The target is demethylmacrocin O-methyltransferase.

Target sequence: MDPPLTELAMKHGTDKHREGKVLITRQGTTMAVGGHLYAPHYDFHFGPLRHRAINVLEIGVGGFEDPNAGGESLRMWKEYFSKAQIVSLDYYDKTALQEDRIRIYHGSQDDPALLKRMHDECGGFDVIVDDGSHRCDHVIASFKILFPLLRSGGIYAVEDLETSYWRVTGGSSTDLNATTSSMGFFKSLLDGLNHKEFEIAGYEPTYFDKHIVSMTFYHNLVIIYKGNNDEESNVMVNNEMPEALASLWPEFDWMKKT

Starting nanobody, numbered sequentially along its chain: QVQLQESGGGLVQAGESLRLSCAASGGTSSLFGMGWFRQAPGKEREFVASILIQVDFPYAMDFVKGRFTISRDNSKNTLYLQMNSLKPEDTAVYYCAAKEDPDDYLDVSGYDYWGQGTQVTVSS

The predicted pose of the binder on its target:
Amino acid sequence: MDPPLTELAMKHGTDKHREGKVLITRQGTTMAVGGHLYAPHYDFHFGPLRHRAINVLEIGVGGFEDPNAGGESLRMWKEYFSKAQIVSLDYYDKTALQEDRIRIYHGSQDDPALLKRMHDECGGFDVIVDDGSHRCDHVIASFKILFPLLRSGGIYAVEDLETSYWRVTGGSSTDLNATTSSMGFFKSLLDGLNHKEFEIAGYEPTYFDKHIVSMTFYHNLVIIYKGNNDEESNVMVNNEMPEALASLWPEFDWMKKT
Amino acid sequence: QVQLQESGGGLVQAGESLRLSCAASGGTSSLFGMGWFRQAPGKEREFVASILIQVDFPYAMDFVKGRFTISRDNSKNTLYLQMNSLKPEDTAVYYCAAKEDPDDYLDVSGYDYWGQGTQVTVSS
Repeated sequence: MDPPLTELAMKHGTDKHREGKVLITRQGTTMAVGGHLYAPHYDFHFGPLRHRAINVLEIGVGGFEDPNAGGESLRMWKEYFSKAQIVSLDYYDKTALQEDRIRIYHGSQDDPALLKRMHDECGGFDVIVDDGSHRCDHVIASFKILFPLLRSGGIYAVEDLETSYWRVTGGSSTDLNATTSSMGFFKSLLDGLNHKEFEIAGYEPTYFDKHIVSMTFYHNLVIIYKGNNDEESNVMVNNEMPEALASLWPEFDWMKKT
Repeated sequence: QVQLQESGGGLVQAGESLRLSCAASGGTSSLFGMGWFRQAPGKEREFVASILIQVDFPYAMDFVKGRFTISRDNSKNTLYLQMNSLKPEDTAVYYCAAKEDPDDYLDVSGYDYWGQGTQVTVSS
């Protein structure tokens, strides 16, 4: 009997299903914040991987600078993914929270040398969850570094996309398409799902065009599948409209307009 | 076959700047990354900076961070290394390199194509 992730999220005291958490600021002020509704979405997407021998990375351990605080979601993932190795990193030293099937690194999520070393020492990743600093620049940097290192068929999740709209985290509520924000960046990747349809002679697809096969957006969460995005266009040949097909629609002269 | 040609090396005084260029030609269409390495006399070739082209991510080692800036002109397939505040310790042959695979981007062994190198000499 496999308990639903909603049960495990609450059992382990995470904020990933309904229940909020208490934050302590650097000034010592206590603040209560609400929880999220991520767990049902995660269970839907991660369910097929639940009993496979895989490597799962979650960026962020939690608990701020206390070396003995945090790790709730790592223990949730360990119970959910019955055969997985759970890997994490935190800006603060959380290595004291390591246990069987949970390995923790110390450093920044935007450090390519650290992320490469983690990948090589762990043997790669099948699932990556960004629950780290939530700074837009860190989210974007870690995605650019880690998505190429994610195994084909793997899943990349980014939590807490609300920071895309807040100036203190590098976001904007007045320029919703700014690619310097997390949401703006991820939205900018969407057209690449259809890159075979671009009418651009000699188009060279990016790594994201070639390997993002789907993106699903929920409230403050995006789920991205990696694979081979190589389905041929039903019409275009090498990003050009074939002349024979263009001649079939002379009365709809839009195909000849620039 | 990808070919790389460096230019812009020379002799300069400490504190001055140089801009290295690397023109890429031949089968460049799916290069994942390009970078700069350097080799001082009697030392091993070491990584300086790279751009992971296909994900648009520049990275430079800490020993040059803030002084060296890597950039690329996509329309000309040209990689640049802007070197500011040069020190005698930066004296080396600088090599342009390129790779097709996303793996091993910090290591000499991860790069498939190499230029002939350009000498940079920084006098005190």

All structures and binding outcomes described here are computed predictions, and none has been measured experimentally.

## Step 1: V55I, D56L and F57L

For the V55I, D56L and F57L variant, the predicted binding is far worse. In the parent sequence, these CDR2 residues converge on the target's K144. V55 also packs against target Y207 and F208, D56 makes a backbone hydrogen bond to K144, and F57 also contacts target P112, A141 and I145. The replacements are all hydrophobic, yet the variant cannot be placed reliably. Shape may therefore matter as much as hydrophobicity, although no single change can be blamed.

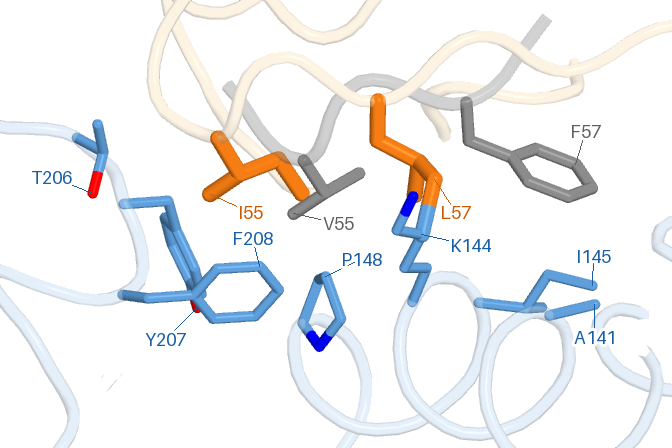
V55I and F57L near target K144, I145, Y207 and F208, with old side chains in gray, new ones in orange and target residues in blue. These views use one predicted model apiece and draw its polar contacts as dashes; the text counts only contacts that most of the models share.

## Step 2: Y59E, P102E and D104Y

The binder receives Y59E, P102E and D104Y, and the predicted outcome is a steep decline in binding. Originally, Y59 in CDR2 rests on target P112, while in CDR3, P102 grazes target P148, L149 and Y207 and D104 forms a salt bridge with target K116. No dependable binding mode remains. Placing carboxylates beside nonpolar surfaces and removing the salt bridge could each contribute.

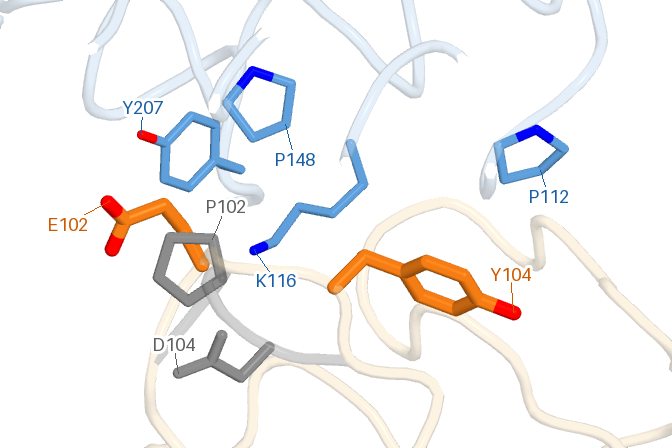
P102E and D104Y laid onto the earlier pose, with target P112, K116, P148 and Y207.

## Step 3: F57E

F57E probably leaves the binder holding the target far less tightly, according to the prediction. The phenyl ring lies against target P112, A141, K144 and I145, and with glutamate in its place the docking becomes uncertain. Despite the neighbouring lysine, this patch appears to call for a nonpolar partner, and a carboxylate would be costly to bury there.

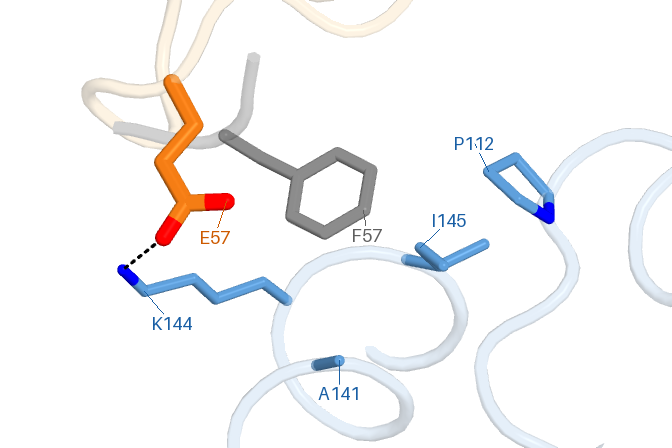
F57E with target P112, A141, K144 and I145.

## Step 4: Q54F, V55L and L106Q

Our model estimates that Q54F, V55L and L106Q together greatly diminish binding. Q54 in CDR2 packs on target Y207, pairs with it backbone to backbone, and hydrogen bonds to target K210. Phenylalanine has no polar side-chain group to offer that lysine. Leucine alters the shape that V55 presents to target K144, Y207 and F208, and glutamine makes the CDR3 contact of L106 with target A113 polar. The complex is left unresolved, and the three effects cannot be separated.

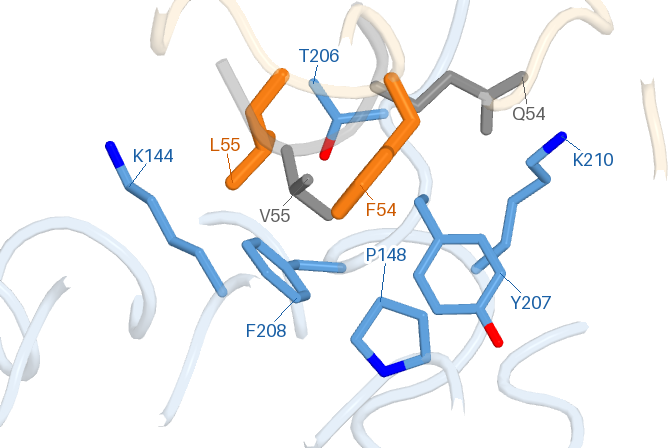
Q54F and V55L with target K144, Y207, F208 and K210.

## Step 5: F32W, Q54R and Y105F

Binding is evaluated for F32W, Q54R and Y105F, which are predicted to hurt it severely. In the parent sequence, F32 in CDR1 contacts target P148 and Y207, while Y105 in CDR3 packs on target P112 and K116 and hydrogen bonds to the P112 backbone. The variant finds no convincing orientation. Tryptophan may crowd its site, arginine at 54 may repel target K210, and phenylalanine at 105 lacks a hydroxyl, but this step isolates none of these effects.

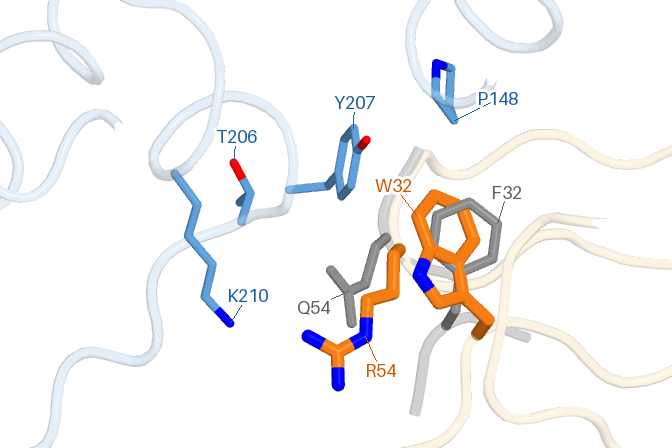
Q54R and F32W with target P148, T206, Y207 and K210.

## Step 6: D56E, F57L and P102Y

Relative to the parent sequence, D56E, F57L and P102Y give a much poorer predicted binder, whose position on the target is unclear. Glutamate keeps the charge of D56 but extends it, leucine removes the flat ring from the patch around target I145, and tyrosine adds bulk where P102 only brushes the target. F57L also appeared in step 1, which makes it a suspect, though it has not been tested alone.

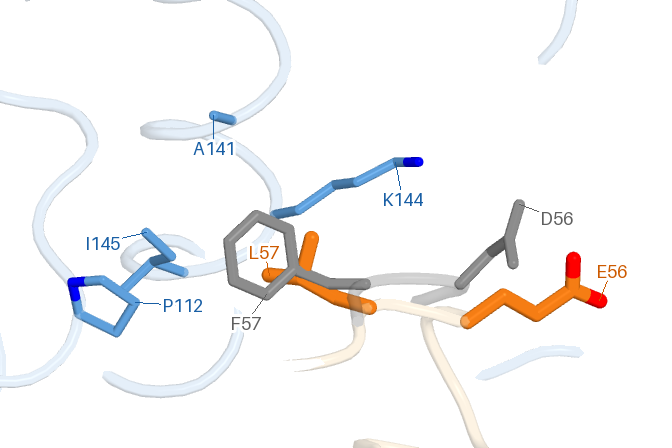
F57L and D56E with target P112, A141, K144 and I145.

## Step 7: F57Y

For the F57Y variant, the computed binding is again far worse. A single added hydroxyl is enough to leave the complex without a trustworthy arrangement. Taken with F57E, this suggests that the site formed by target P112, A141, K144 and I145 fits phenylalanine closely and tolerates polar atoms poorly.

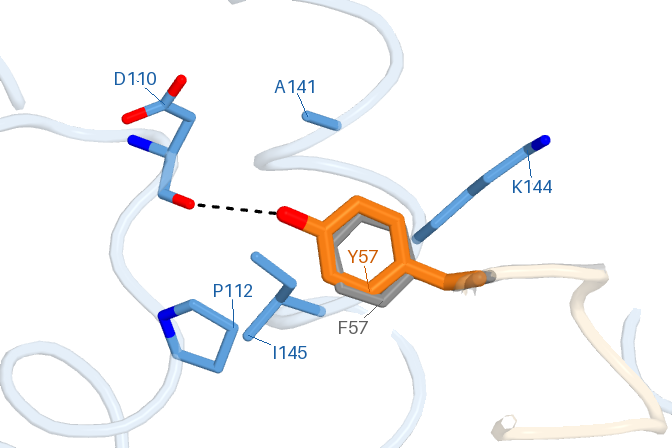
F57Y with target D110, P112, A141, K144 and I145.

## Step 8: D56W

One change, D56W, is made to the binder, and the predicted outcome is a large decline in binding. D56 meets target K144 through a backbone hydrogen bond, which tryptophan could in principle preserve, so that contact does not explain why the model can no longer place the binder. The indole may crowd or reshape the loop, or the negative charge may be useful near the lysine. The starting sequence remains the parent.

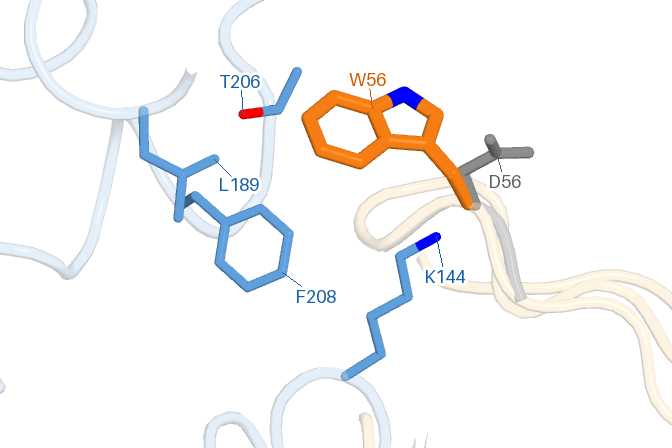
D56W with target K144, L189, T206 and F208.

## Step 9: F32Y, K99I and D103M

F32Y, K99I and D103M probably leave the binder holding the target more tightly, according to the prediction. Y32 keeps the packing of F32 on target P148 and Y207, and neither residue at CDR3 position 99 touches the target consistently. D103 had a salt bridge with target K116 but also lay close to the like charge of target D120. M103 instead packs on target L149 and makes a backbone hydrogen bond to K116. Meanwhile, binder Y105 loses its hydrogen bond to target P112 and its packing on K116.

Trading charge repulsion for nonpolar contact is a plausible source of the gain, but the credit belongs to the group. All three changes enter the parent sequence.

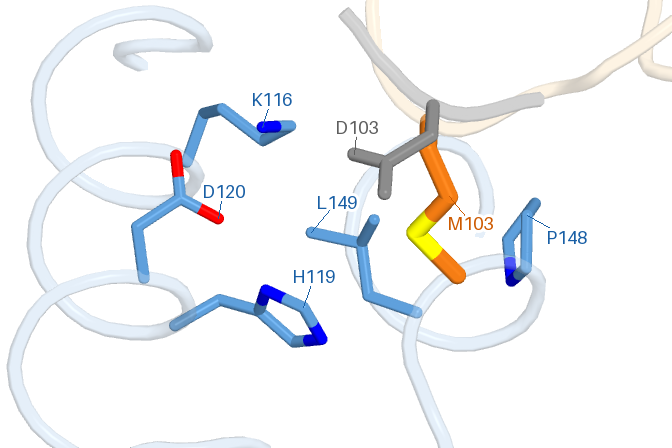
D103M with target K116, H119, D120, P148 and L149.

## Step 10: Y32T, F57P and Y59L

Our model estimates that Y32T, F57P and Y59L sharply diminish binding. They remove aromatic rings from target P148 and Y207, from the patch around target I145, and from target P112, respectively. Proline also constrains the CDR2 backbone. No credible complex emerges, consistent with a need for broad ring surfaces at one or more of these positions.

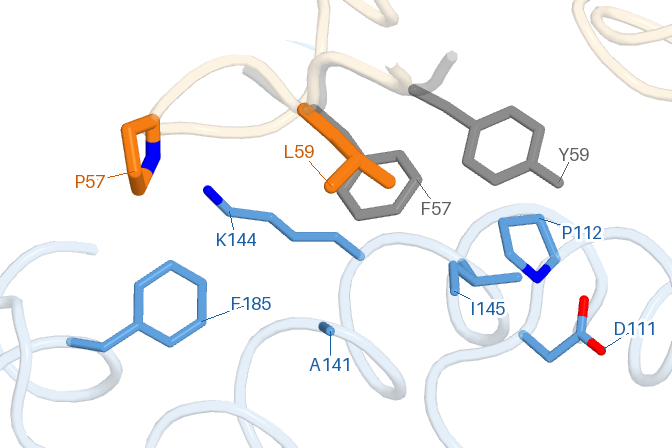
F57P and Y59L laid onto the earlier pose, with target P112, A141, K144 and I145.

## Step 11: Y105F

Binding is evaluated for Y105F alone, which is predicted to help. Both rings pack on target P112, so the contacts show no obvious gain. Because Y105 lost its hydrogen bond to the target in step 9, removing the hydroxyl may simply spare the cost of shielding a polar group from water. The same change belonged to the much weaker prediction of step 5, where its companions and the parent sequence were different. F105 is carried forward.

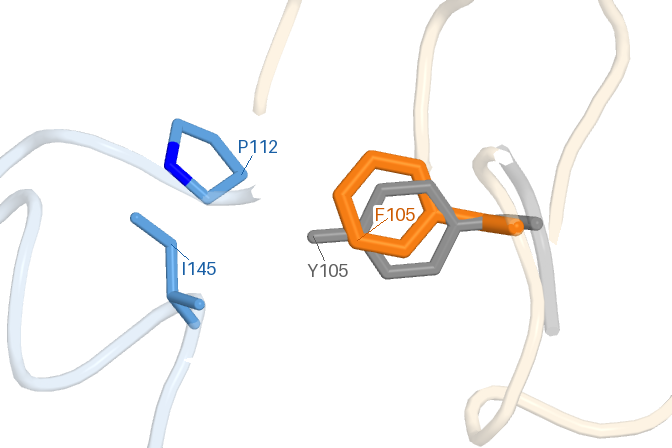
Y105F with target P112 and I145.

## Step 12: Q54W

Relative to the parent sequence, Q54W makes a far poorer predicted binder, with no well-defined placement. Glutamine combines packing and backbone pairing at target Y207 with a hydrogen bond to target K210. The bulky indole cannot accept a hydrogen bond as an amide does, and it may also displace the backbone. The phenylalanine and arginine variants fit this interpretation, although both carried other changes.

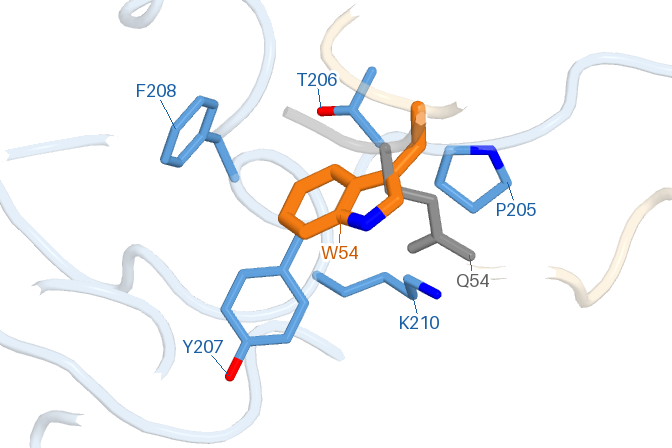
Q54W laid onto the earlier pose, with target T206, Y207, F208 and K210.

## Step 13: Y32V, P102L and F105Y

For the Y32V, P102L and F105Y variant, the modelled binding is far worse. In the current parent sequence, Y32 rests on target Y207, P102 packs on target P148 and Y207, and F105 contacts target P112. F105Y reverses step 11, but earlier designs docked with that tyrosine, whereas this variant has no reliable orientation. The additional damage likely comes from losing the ring at 32, the rigid proline at 102, or both.

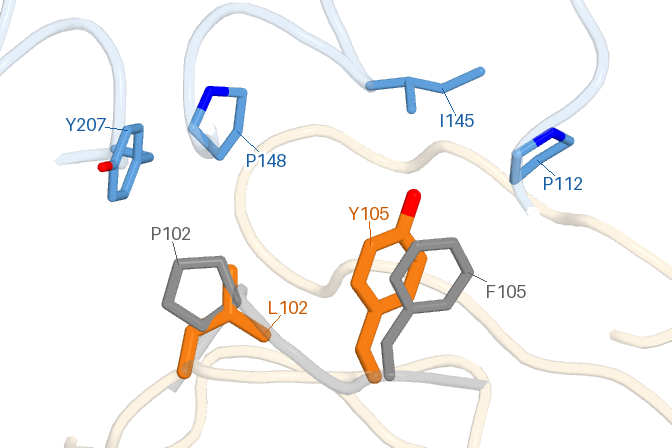
P102L and F105Y laid onto the earlier pose, with target P112, I145, P148 and Y207.

## Step 14: P58T

The binder receives P58T, and the predicted outcome is an improvement in binding. Neither proline nor threonine at this CDR2 position makes lasting contact with the target, but binder D56 gains a salt bridge with target K144. Releasing the proline's backbone constraint may allow the loop to bring the aspartate closer to the lysine. The change is kept.

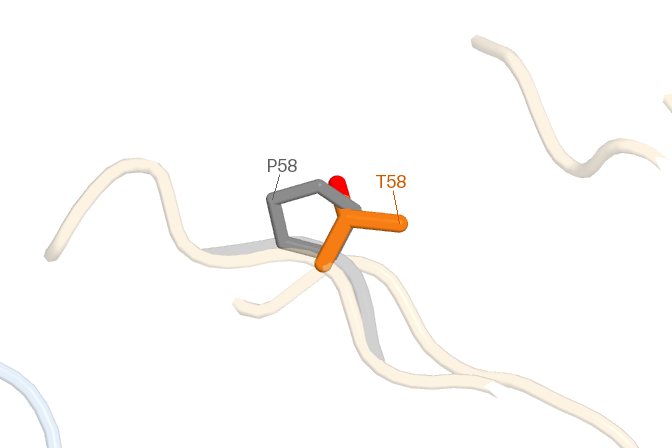
P58T, with no target residue close enough to be drawn.

## The resulting design

The best design combines F32Y, P58T, K99I, D103M and Y105F. It is predicted to bind far better than the starting nanobody, although confidence in its interface is only moderate.

Final sequence: QVQLQESGGGLVQAGESLRLSCAASGGTSSLYGMGWFRQAPGKEREFVASILIQVDFTYAMDFVKGRFTISRDNSKNTLYLQMNSLKPEDTAVYYCAAIEDPMDFLDVSGYDYWGQGTQVTVSS

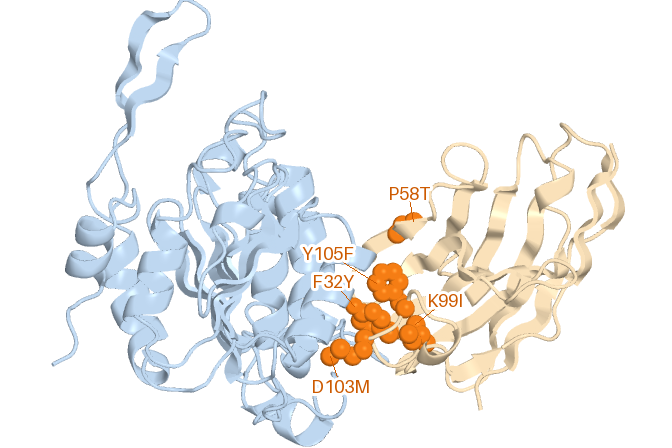
The whole final complex, with the target in pale blue, the binder in pale orange and side chains that differ from the start as orange spheres.

The predictions favor a closely fitted CDR2. Glutamine at binder position 54 serves target Y207 and K210, aspartate at 56 pairs with target K144, and phenylalanine at 57 covers target P112, A141, K144 and I145. Every single change tried at these positions is predicted to be very costly. V55 and Y59 add nonpolar packing, though they were varied only in combination, and threonine is preferred to proline at the noncontacting position 58.

Around this core, the favored design places the binder's Y32 and P102 on target Y207, M103 on target L149, and F105 and L106 on target P112. Binder D104 keeps its salt bridge to target K116 despite lying near target D120. The predictions argue against bulky side chains at 54 and 56, charge or a hydroxyl at 57, and a hydroxyl at 105 that has no partner on the target.